# Fitting a nanobody to the strands of a glyoxalase-family enzyme

A surface built largely from β-strands poses two chemical problems at once. Its nonpolar side chains need covering, while its backbone groups and charged residues need new partners wherever water is displaced. This site, on a catechol 2,3-dioxygenase-like lactoylglutathione lyase family enzyme from Actinomycetes, mixes all of these.

Target sequence: MQVTGITANLSVPDIGAARDFYVDYLGLSVEAFNMGWVARYQSPDGQAVVQLVTRDATAPQDSVISIHVGDDIDEAYEEAKKRGFEIVHPLTTEAWGLRRFFVRAPDGNLINVTSHKDA

Starting nanobody: EVQLQASGGGLVQAGGSLRLSCAASGRTDSLAAIAWFRQAPGKEREFVTAIFLLSGSTSYTDSVKGRFTISRDNAKNTVYLEMNSLKPEDTAVYYCATIYLDWYFRFRNEKDYKYWGQGTQVTVSS

Computed backbone of the complex, before any changes:
């Protein structure tokens, strides 16, 4: 498994209300998408990425970070099961095109492991 | 999977204009962004501009701000790059690239894009 990126998932009660802090104050002004329950903001130079989440649409709990693994997500999922890690959300192709599963780290942090559905 | 076709390149005098097109076919729902990159002879490929297909947000490299405009059609299957006030340093092969909606990519990083069109040559004469 090779991690190619990490995105913080920040819990907010209302994405629209949060824009004053994250967009106006912090300057994360490039909105990549907003699906109502999750929105991705990036710095103008594209280097910084955060997500604001009200409540995950399909998973039973919200994750603290999203980790992108590219084309090897199936191998990562099987390895997680082989090692006995807790799978909180099984490997699923979500309606918006994301393939993902949630695994709980031994320290308790919930990790969203992601790839795209064409991987 | 998605396939991209870039077109609209040509020879133009400095100060002129061109419009590039990036037509998407195949599976085109759930694309996250379409970006333009360019490569001048002997140079590294560099980011020019991107449009995020769900939000409509755009970003431009500094050297093209105010001169280039990226846009999309109503069906979001074709993205356009209007290039105005062209300069000899804009001479390059222009490529469009995309990625499906996933939760991660750095939109100026060419290595984060999985699907690429063939290039279209833009030549700006002085």
């Amino acid at each position: 498994m090779q991690v190619t990126g990490i995105t913080a998932n920040l819990s907010v009660p209302d994405i629209g209300a949060a824009r004053d802090f994250y967009v106006d104050y912090l300057g994360l002004s490039v909105e990549a998408f907003n699906m109502g329950w999750v929105a991705r903001y990036q710095s103008p130079d594209g280097q910084a990425v955060v997500q604001l989440v009200t409540r995950d649409a399909t998973a039973p709990q919200d994750s603290v970070i999203s980790i992108h693994v590219g084309d090897d997500i199936d191998e990562a999922y099987e390895e997680a099961k082989k090692r006995g890690f807790e799978i909180v959300h099984p490997l699923t192709t979500e309606a918006w095109g994301l393939r993902r599963f949630f695994v709980r780290a031994p320290d308790g942090n919930l990790i969203n492991v992601t790839s795209h559905k064409d991987a | 999977e998605v396939q991209l076709q870039a077109s609209g390149g040509g020879l133009v005098q400095a100060g002129g204009s061109l419009r590039l097109s990036c037509a998407a076919s195949g599976r085109t729902d759930s694309l996250a962004a379409i970006a333009w990159f360019r490569q001048a002879p002997g140079k590294e490929r560099e980011f020019v501009t991107a449009i995020f297909l769900l939000s409509g947000s755009t970003s431009y490299t500094d050297s093209v701000k105010g001169r280039f405009t990226i846009s999309r059609d109503n069906a979001k299957n074709t993205v356009y790059l209007e290039m105005n006030s062209l300069k000899p340093e804009d001479t390059a092969v222009y490529y469009c690239a995309t990625i499906y909606l996933d939760w991660y990519f750095r939109f100026r990083n060419e290595k984060d894009y999985k699907y690429w069109g063939q290039g279209t040559q833009v030549t700006v004469s002085s």

Numbering runs sequentially along each chain and follows no antibody scheme. All structures and outcomes come from computation, with nothing measured in the lab. Each trial places its replacements on the baseline, the best design so far.

## 1. I99R/D102N

Problem: What happens when the binder's CDR3 gains a positive charge and sheds a negative one?

Solution: With I99R/D102N, computed binding goes down sharply. I99 has no steady contact, while D102 rests against target L98 and H116. The variant has no reliable pose, so the cause is unclear.

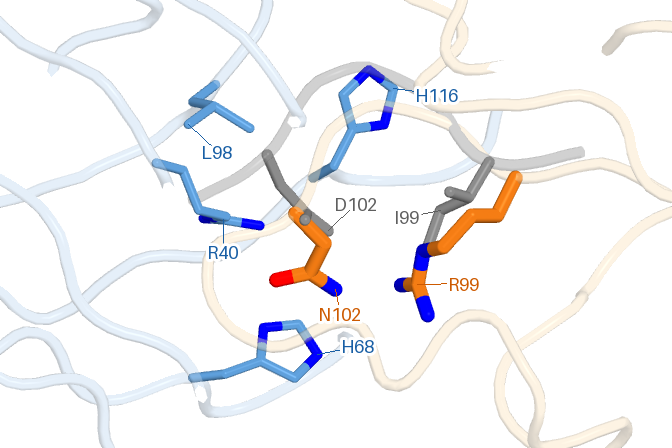
I99R/D102N near target R40, H68, L98 and H116, with old side chains gray, new ones orange and target residues blue. Each close-up shows one of several predicted models, with close polar atoms joined by dashes; the text counts only contacts that most of the models share.

## 2. S57R/W103A

Problem: Can CDR2 take a larger residue while CDR3 takes a smaller one?

Solution: S57R/W103A scores below the baseline. Binder S57 hydrogen-bonds to the backbone of target E31, and W103 uses its own backbone to bond to target R40. The variant cannot be placed with confidence, and either replacement could be responsible.

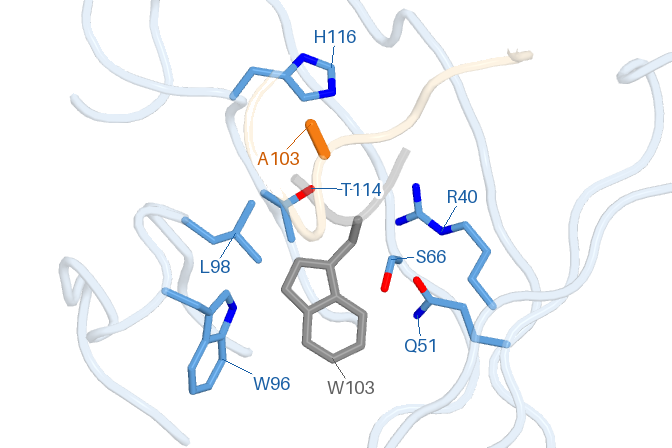
W103A among target R40, Q51, W96, L98 and H116.

## 3. F52Y/S59G

Problem: How does CDR2 respond to adding one hydroxyl and removing another?

Solution: F52Y/S59G is expected to be a much weaker binder. Binder F52 covers target V30 and A32, while S59 only grazes target P44. A hydroxyl may suit that nonpolar patch poorly, but the pose is uncertain and glycine could also loosen the backbone.

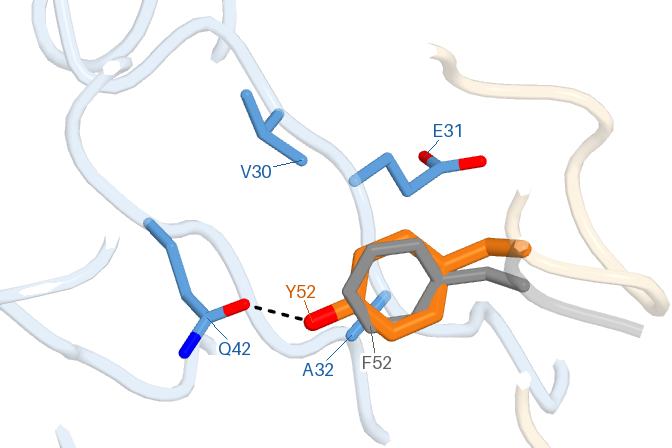
F52Y beside target V30, E31, A32 and Q42.

## 4. S55T/Y104W

Problem: What does extra bulk do in both CDR2 and CDR3?

Solution: S55T/Y104W is predicted to stabilize the complex and becomes the baseline. Binder Y104 touches target G5 and H68. W104 keeps those, adds I6, T7, R40, S66 and I67, and hydrogen-bonds to T114. Binder T55 retains serine's bond to the target E31 backbone and also reaches F33.

The pose shifts. Binder S59 now bonds to the target P44 backbone and L101 to H116, while L54 and L101 leave target F33. The broad indole plausibly fills the strand surface better, though the two replacements share the credit.

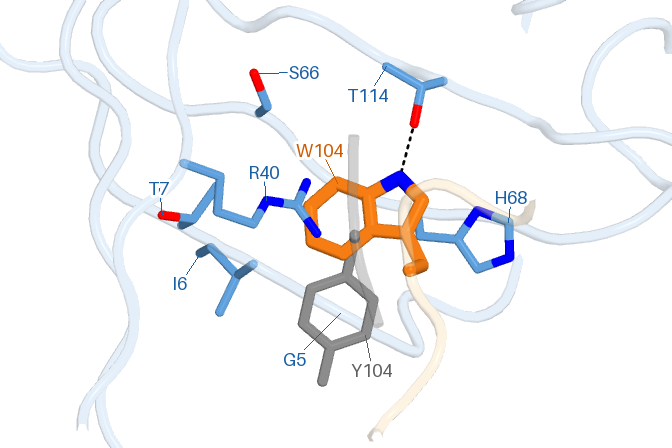
Y104W among target G5, I6, T7, R40, S66, H68 and T114.

## 5. Y100G

Problem: Does CDR3 need the tyrosine at position 100?

Solution: Y100G falls far below the baseline in score and leaves no dependable pose. Binder Y100 has no steady target contact here, so lost contacts cannot explain this. Its ring may support the loop, which glycine would make more flexible.

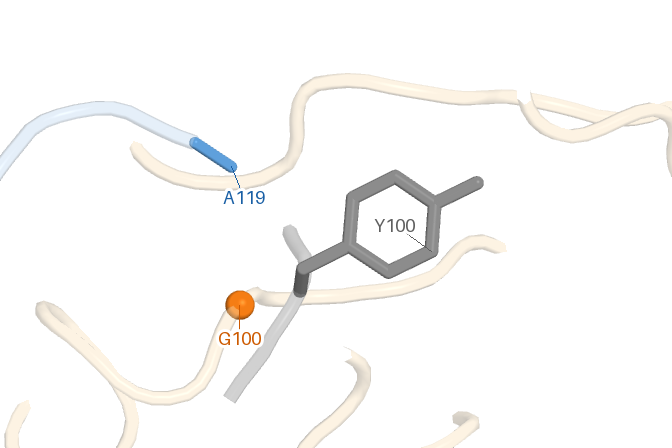
Y100G near target A119.

## 6. F52Y/D102Y

Problem: How do two new tyrosines fare, in CDR2 and CDR3?

Solution: Computed binding goes down steeply with F52Y/D102Y. The pair alters the binder ring covering target V30 and A32, and enlarges a residue that now just brushes target H116. No clear pose emerges. F52Y has appeared in two losing pairs, which casts suspicion without isolating it.

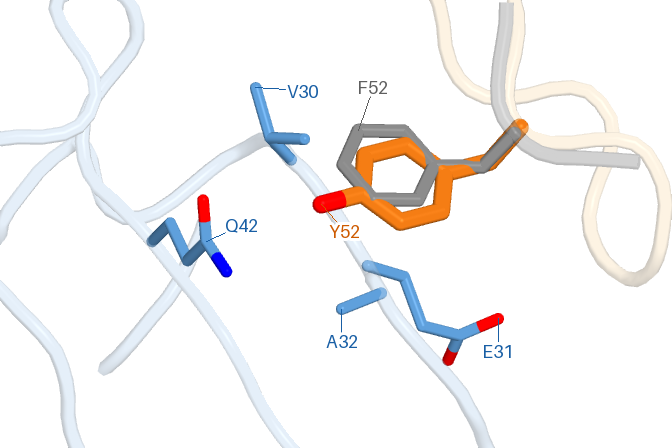
F52Y against target V30, E31, A32 and Q42.

## 7. S57P/L101A

Problem: What follows from a proline in CDR2 and an alanine in CDR3?

Solution: S57P/L101A is predicted to destabilize the complex greatly, and its pose is unresolved. Binder S57 bonds to the backbone of target S29 and E31, and L101 bonds through its backbone to target H116. Proline lacks both serine's hydroxyl and its backbone NH, a plausible cost, though alanine may contribute.

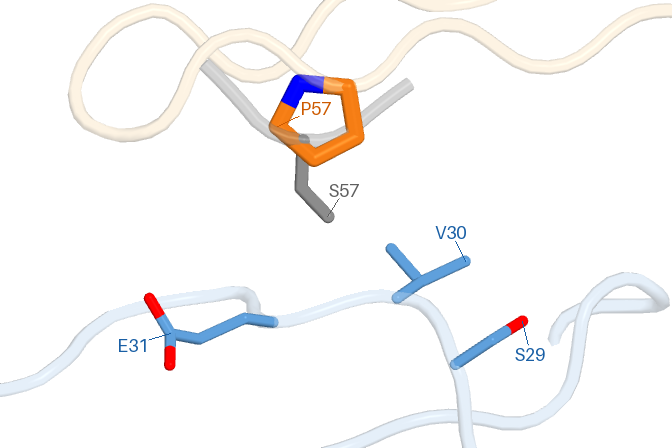
S57P beside target S29, V30 and E31.

## 8. T55I

Problem: Can isoleucine stand in for threonine in CDR2?

Solution: T55I scores far below the baseline, with no trustworthy pose. Binder T55 lies against target E31 and F33 and bonds to the E31 backbone. Serine makes that bond too, which suggests that this position needs a small side chain with a hydroxyl.

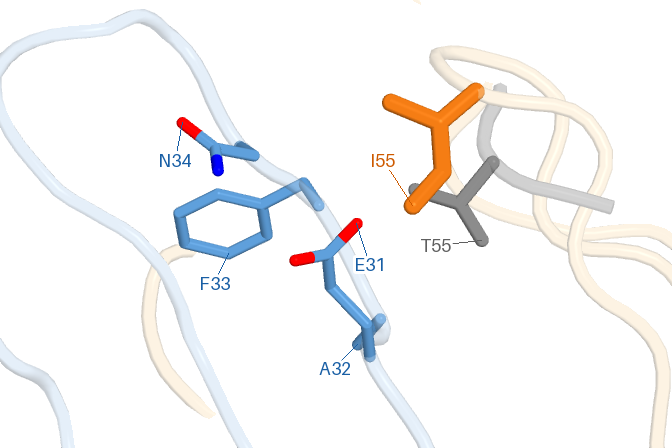
T55I near target E31, A32, F33 and N34.

## 9. D102N

Problem: What does swapping this CDR3 acid for its amide do on its own?

Solution: D102N is expected to be a stronger binder and is carried forward. Binder N102 settles against target H116, which aspartate hardly reaches, and W103 gains contact with target Q51. A neutral group of the same size may be easier to bury, especially with acidic target D118 nearby.

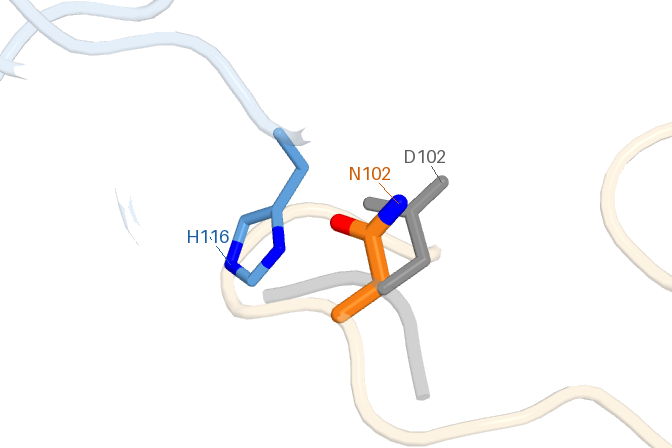
D102N beside target H116.

## 10. S57A/Y100F

Problem: What if CDR2 and CDR3 each lose a hydroxyl?

Solution: Computed binding goes down a long way with S57A/Y100F. Binder A57 loses serine's bond to the target E31 backbone and keeps only faint contact with V30 and E31. Binder Y100 now touches target A119, and F100 keeps that and adds D118. The lost bond is the likelier cause, though neither replacement is tested alone.

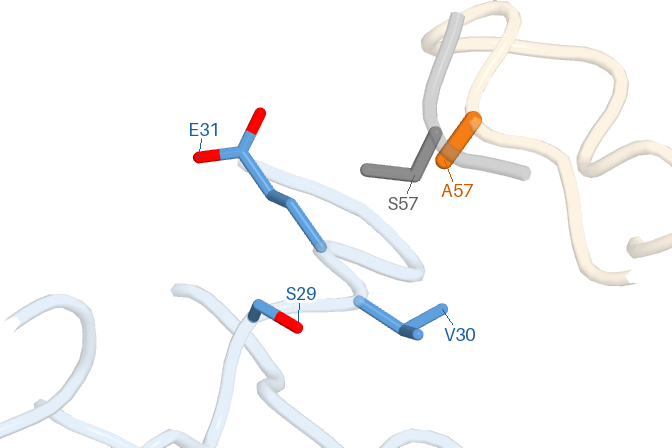
S57A next to target S29, V30 and E31.

## 11. S57Y/W103H

Problem: How do tyrosine in CDR2 and histidine in CDR3 fare together?

Solution: S57Y/W103H is expected to bind much more weakly and has no convincing pose. In the baseline, binder W103 contacts target F33, M35, V38, Q51, W96, L98 and H116. Histidine probably covers less of this largely hydrophobic pocket, while tyrosine may crowd binder position 57 against the target E31 backbone.

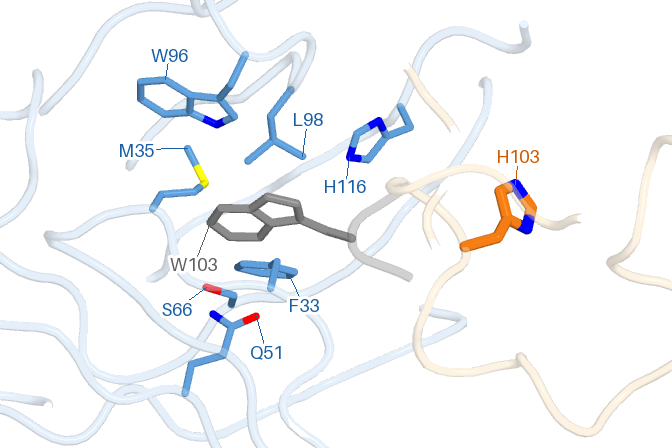
W103H laid onto the earlier pose, among target F33, M35, Q51, W96, L98 and H116.

## 12. N102Y

Problem: Is there room for a ring at CDR3 position 102?

Solution: N102Y is predicted to destabilize the complex severely. Binder N102 sits against target H116, whereas the tyrosine variant cannot be reliably placed. Together with trial 6, this suggests that the space suits a compact residue.

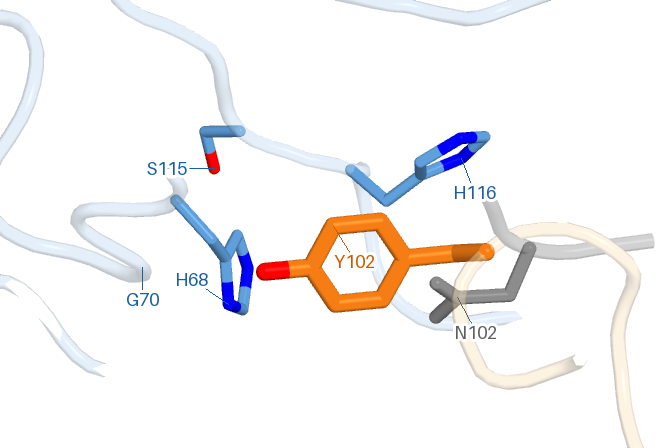
N102Y laid onto the earlier pose, near target H68, G70, S115 and H116.

## 13. I99R

Problem: What does arginine alone do at the base of CDR3?

Solution: With I99R, computed binding goes up, giving a new baseline. Binder R99 forms a salt bridge with target D118, where isoleucine had no steady contact. Binder N102 also bonds to D118, and W103 trades target W96 for W37.

The design now holds both replacements that lost heavily in trial 1. The difference is S55T/Y104W, whose shifted pose may bring D118 within reach.

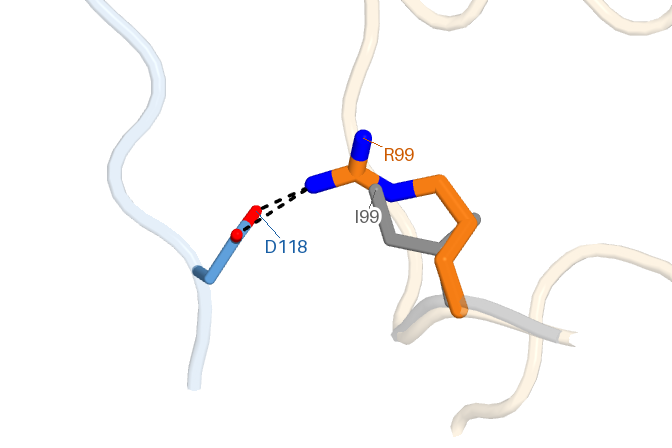
I99R beside target D118.

## 14. F52N

Problem: Can a small amide replace the phenyl ring in CDR2?

Solution: F52N scores well under the baseline, a large drop with no settled pose. Asparagine probably cannot cover target V30 and A32 as binder F52 does. Both polar alternatives tried here appear only in losing designs, consistent with a preference for a nonpolar ring.

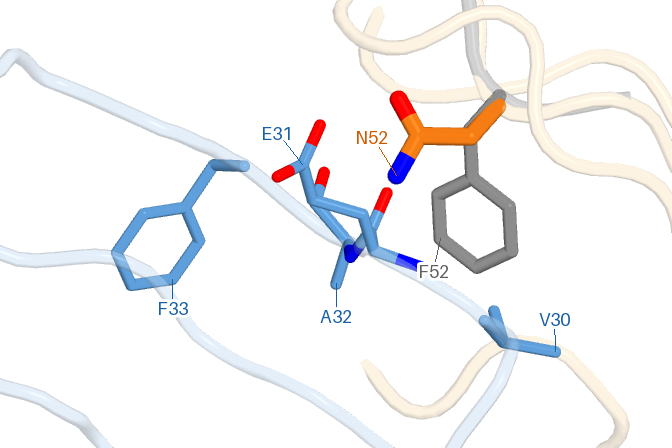
F52N laid onto the earlier pose, near target V30, E31, A32 and F33.

## 15. L54M/L101F

Problem: What comes of exchanging a leucine in each of CDR2 and CDR3?

Solution: L54M/L101F scores above the baseline and replaces it. Binder L54 has no steady contact and L101 merely skims target H116. M54 now reaches target F33 and N34, while F101 lies against F33 and H116. Binder S57 regains its bond to the target S29 backbone, and W103 leaves W37. Fuller burial of F33 is a reasonable explanation, but the two contributions cannot be separated.

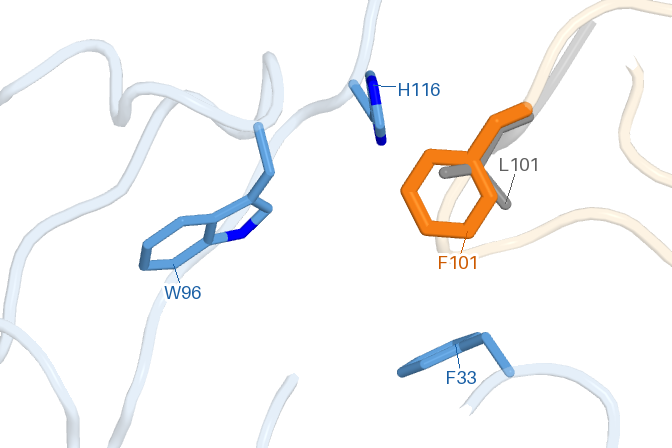
L101F among target F33, W96 and H116.

## 16. R27F

Problem: Does an aromatic residue in CDR1 make a difference?

Solution: R27F leaves computed binding essentially unchanged, and the baseline stays. Binder R27 only grazes target A119, and F27 has no lasting contact, so the position seems peripheral.

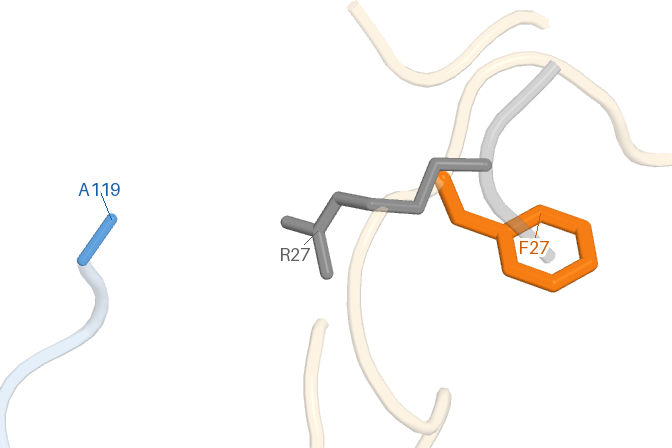
R27F near target A119.

## 17. W103Q

Problem: Can glutamine take over from tryptophan at CDR3 position 103?

Solution: W103Q is expected to be a weaker binder. Binder Q103 keeps its backbone bonds to target R40 and H116, still touches F33 and L98, and adds hydrogen bonds to Q51 and W96. Binder F101 also reaches target M35. However, the indole's packing against V38, Q51, W96 and H116 is lost, and the new bonds apparently do not make up for it.

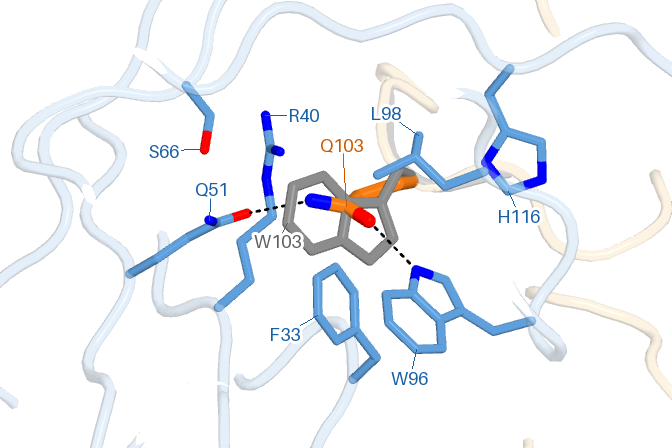
W103Q among target F33, R40, Q51, W96, L98 and H116.

## What this target wants

The best design comes from trial 15 and carries L54M/S55T/I99R/L101F/D102N/Y104W. It scores far above the start, with a confidently predicted interface.

Final sequence: EVQLQASGGGLVQAGGSLRLSCAASGRTDSLAAIAWFRQAPGKEREFVTAIFLMTGSTSYTDSVKGRFTISRDNAKNTVYLEMNSLKPEDTAVYYCATRYFNWWFRFRNEKDYKYWGQGTQVTVSS

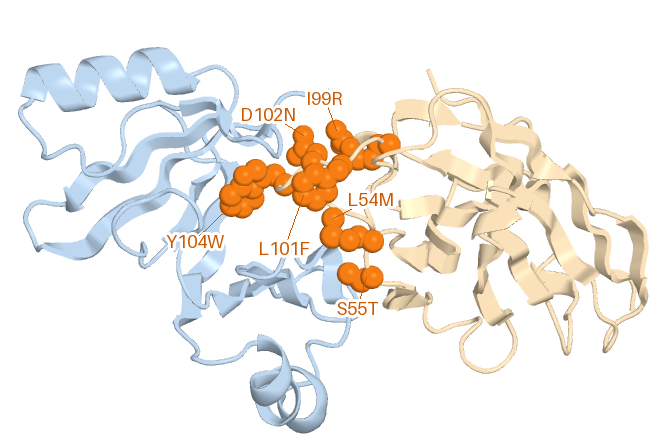
The final complex, with the target pale blue, the binder pale orange and side chains that differ from the start as orange spheres.

In the binder's CDR3, the predictions favor large aromatics: W103 in the hydrophobic pocket and W104 across the strands around target T7 and H68. F101 joins M54 of CDR2 on target F33. In this pose, positive R99 and compact, neutral N102 pair with target D118. Binder F107 and R108, never varied, contact the region from target Q42 to G46.

In CDR2, the predictions favor nonpolar F52 over target V30 and A32, with small hydroxyl residues at 55, 57 and 59 bonding to the target backbone.

They disfavor polar replacements at binder position 52, isoleucine at 55, glycine at 100, tyrosine at 102 and smaller side chains at 103. Every design that replaces S57 also scores lower, though always with a second replacement present.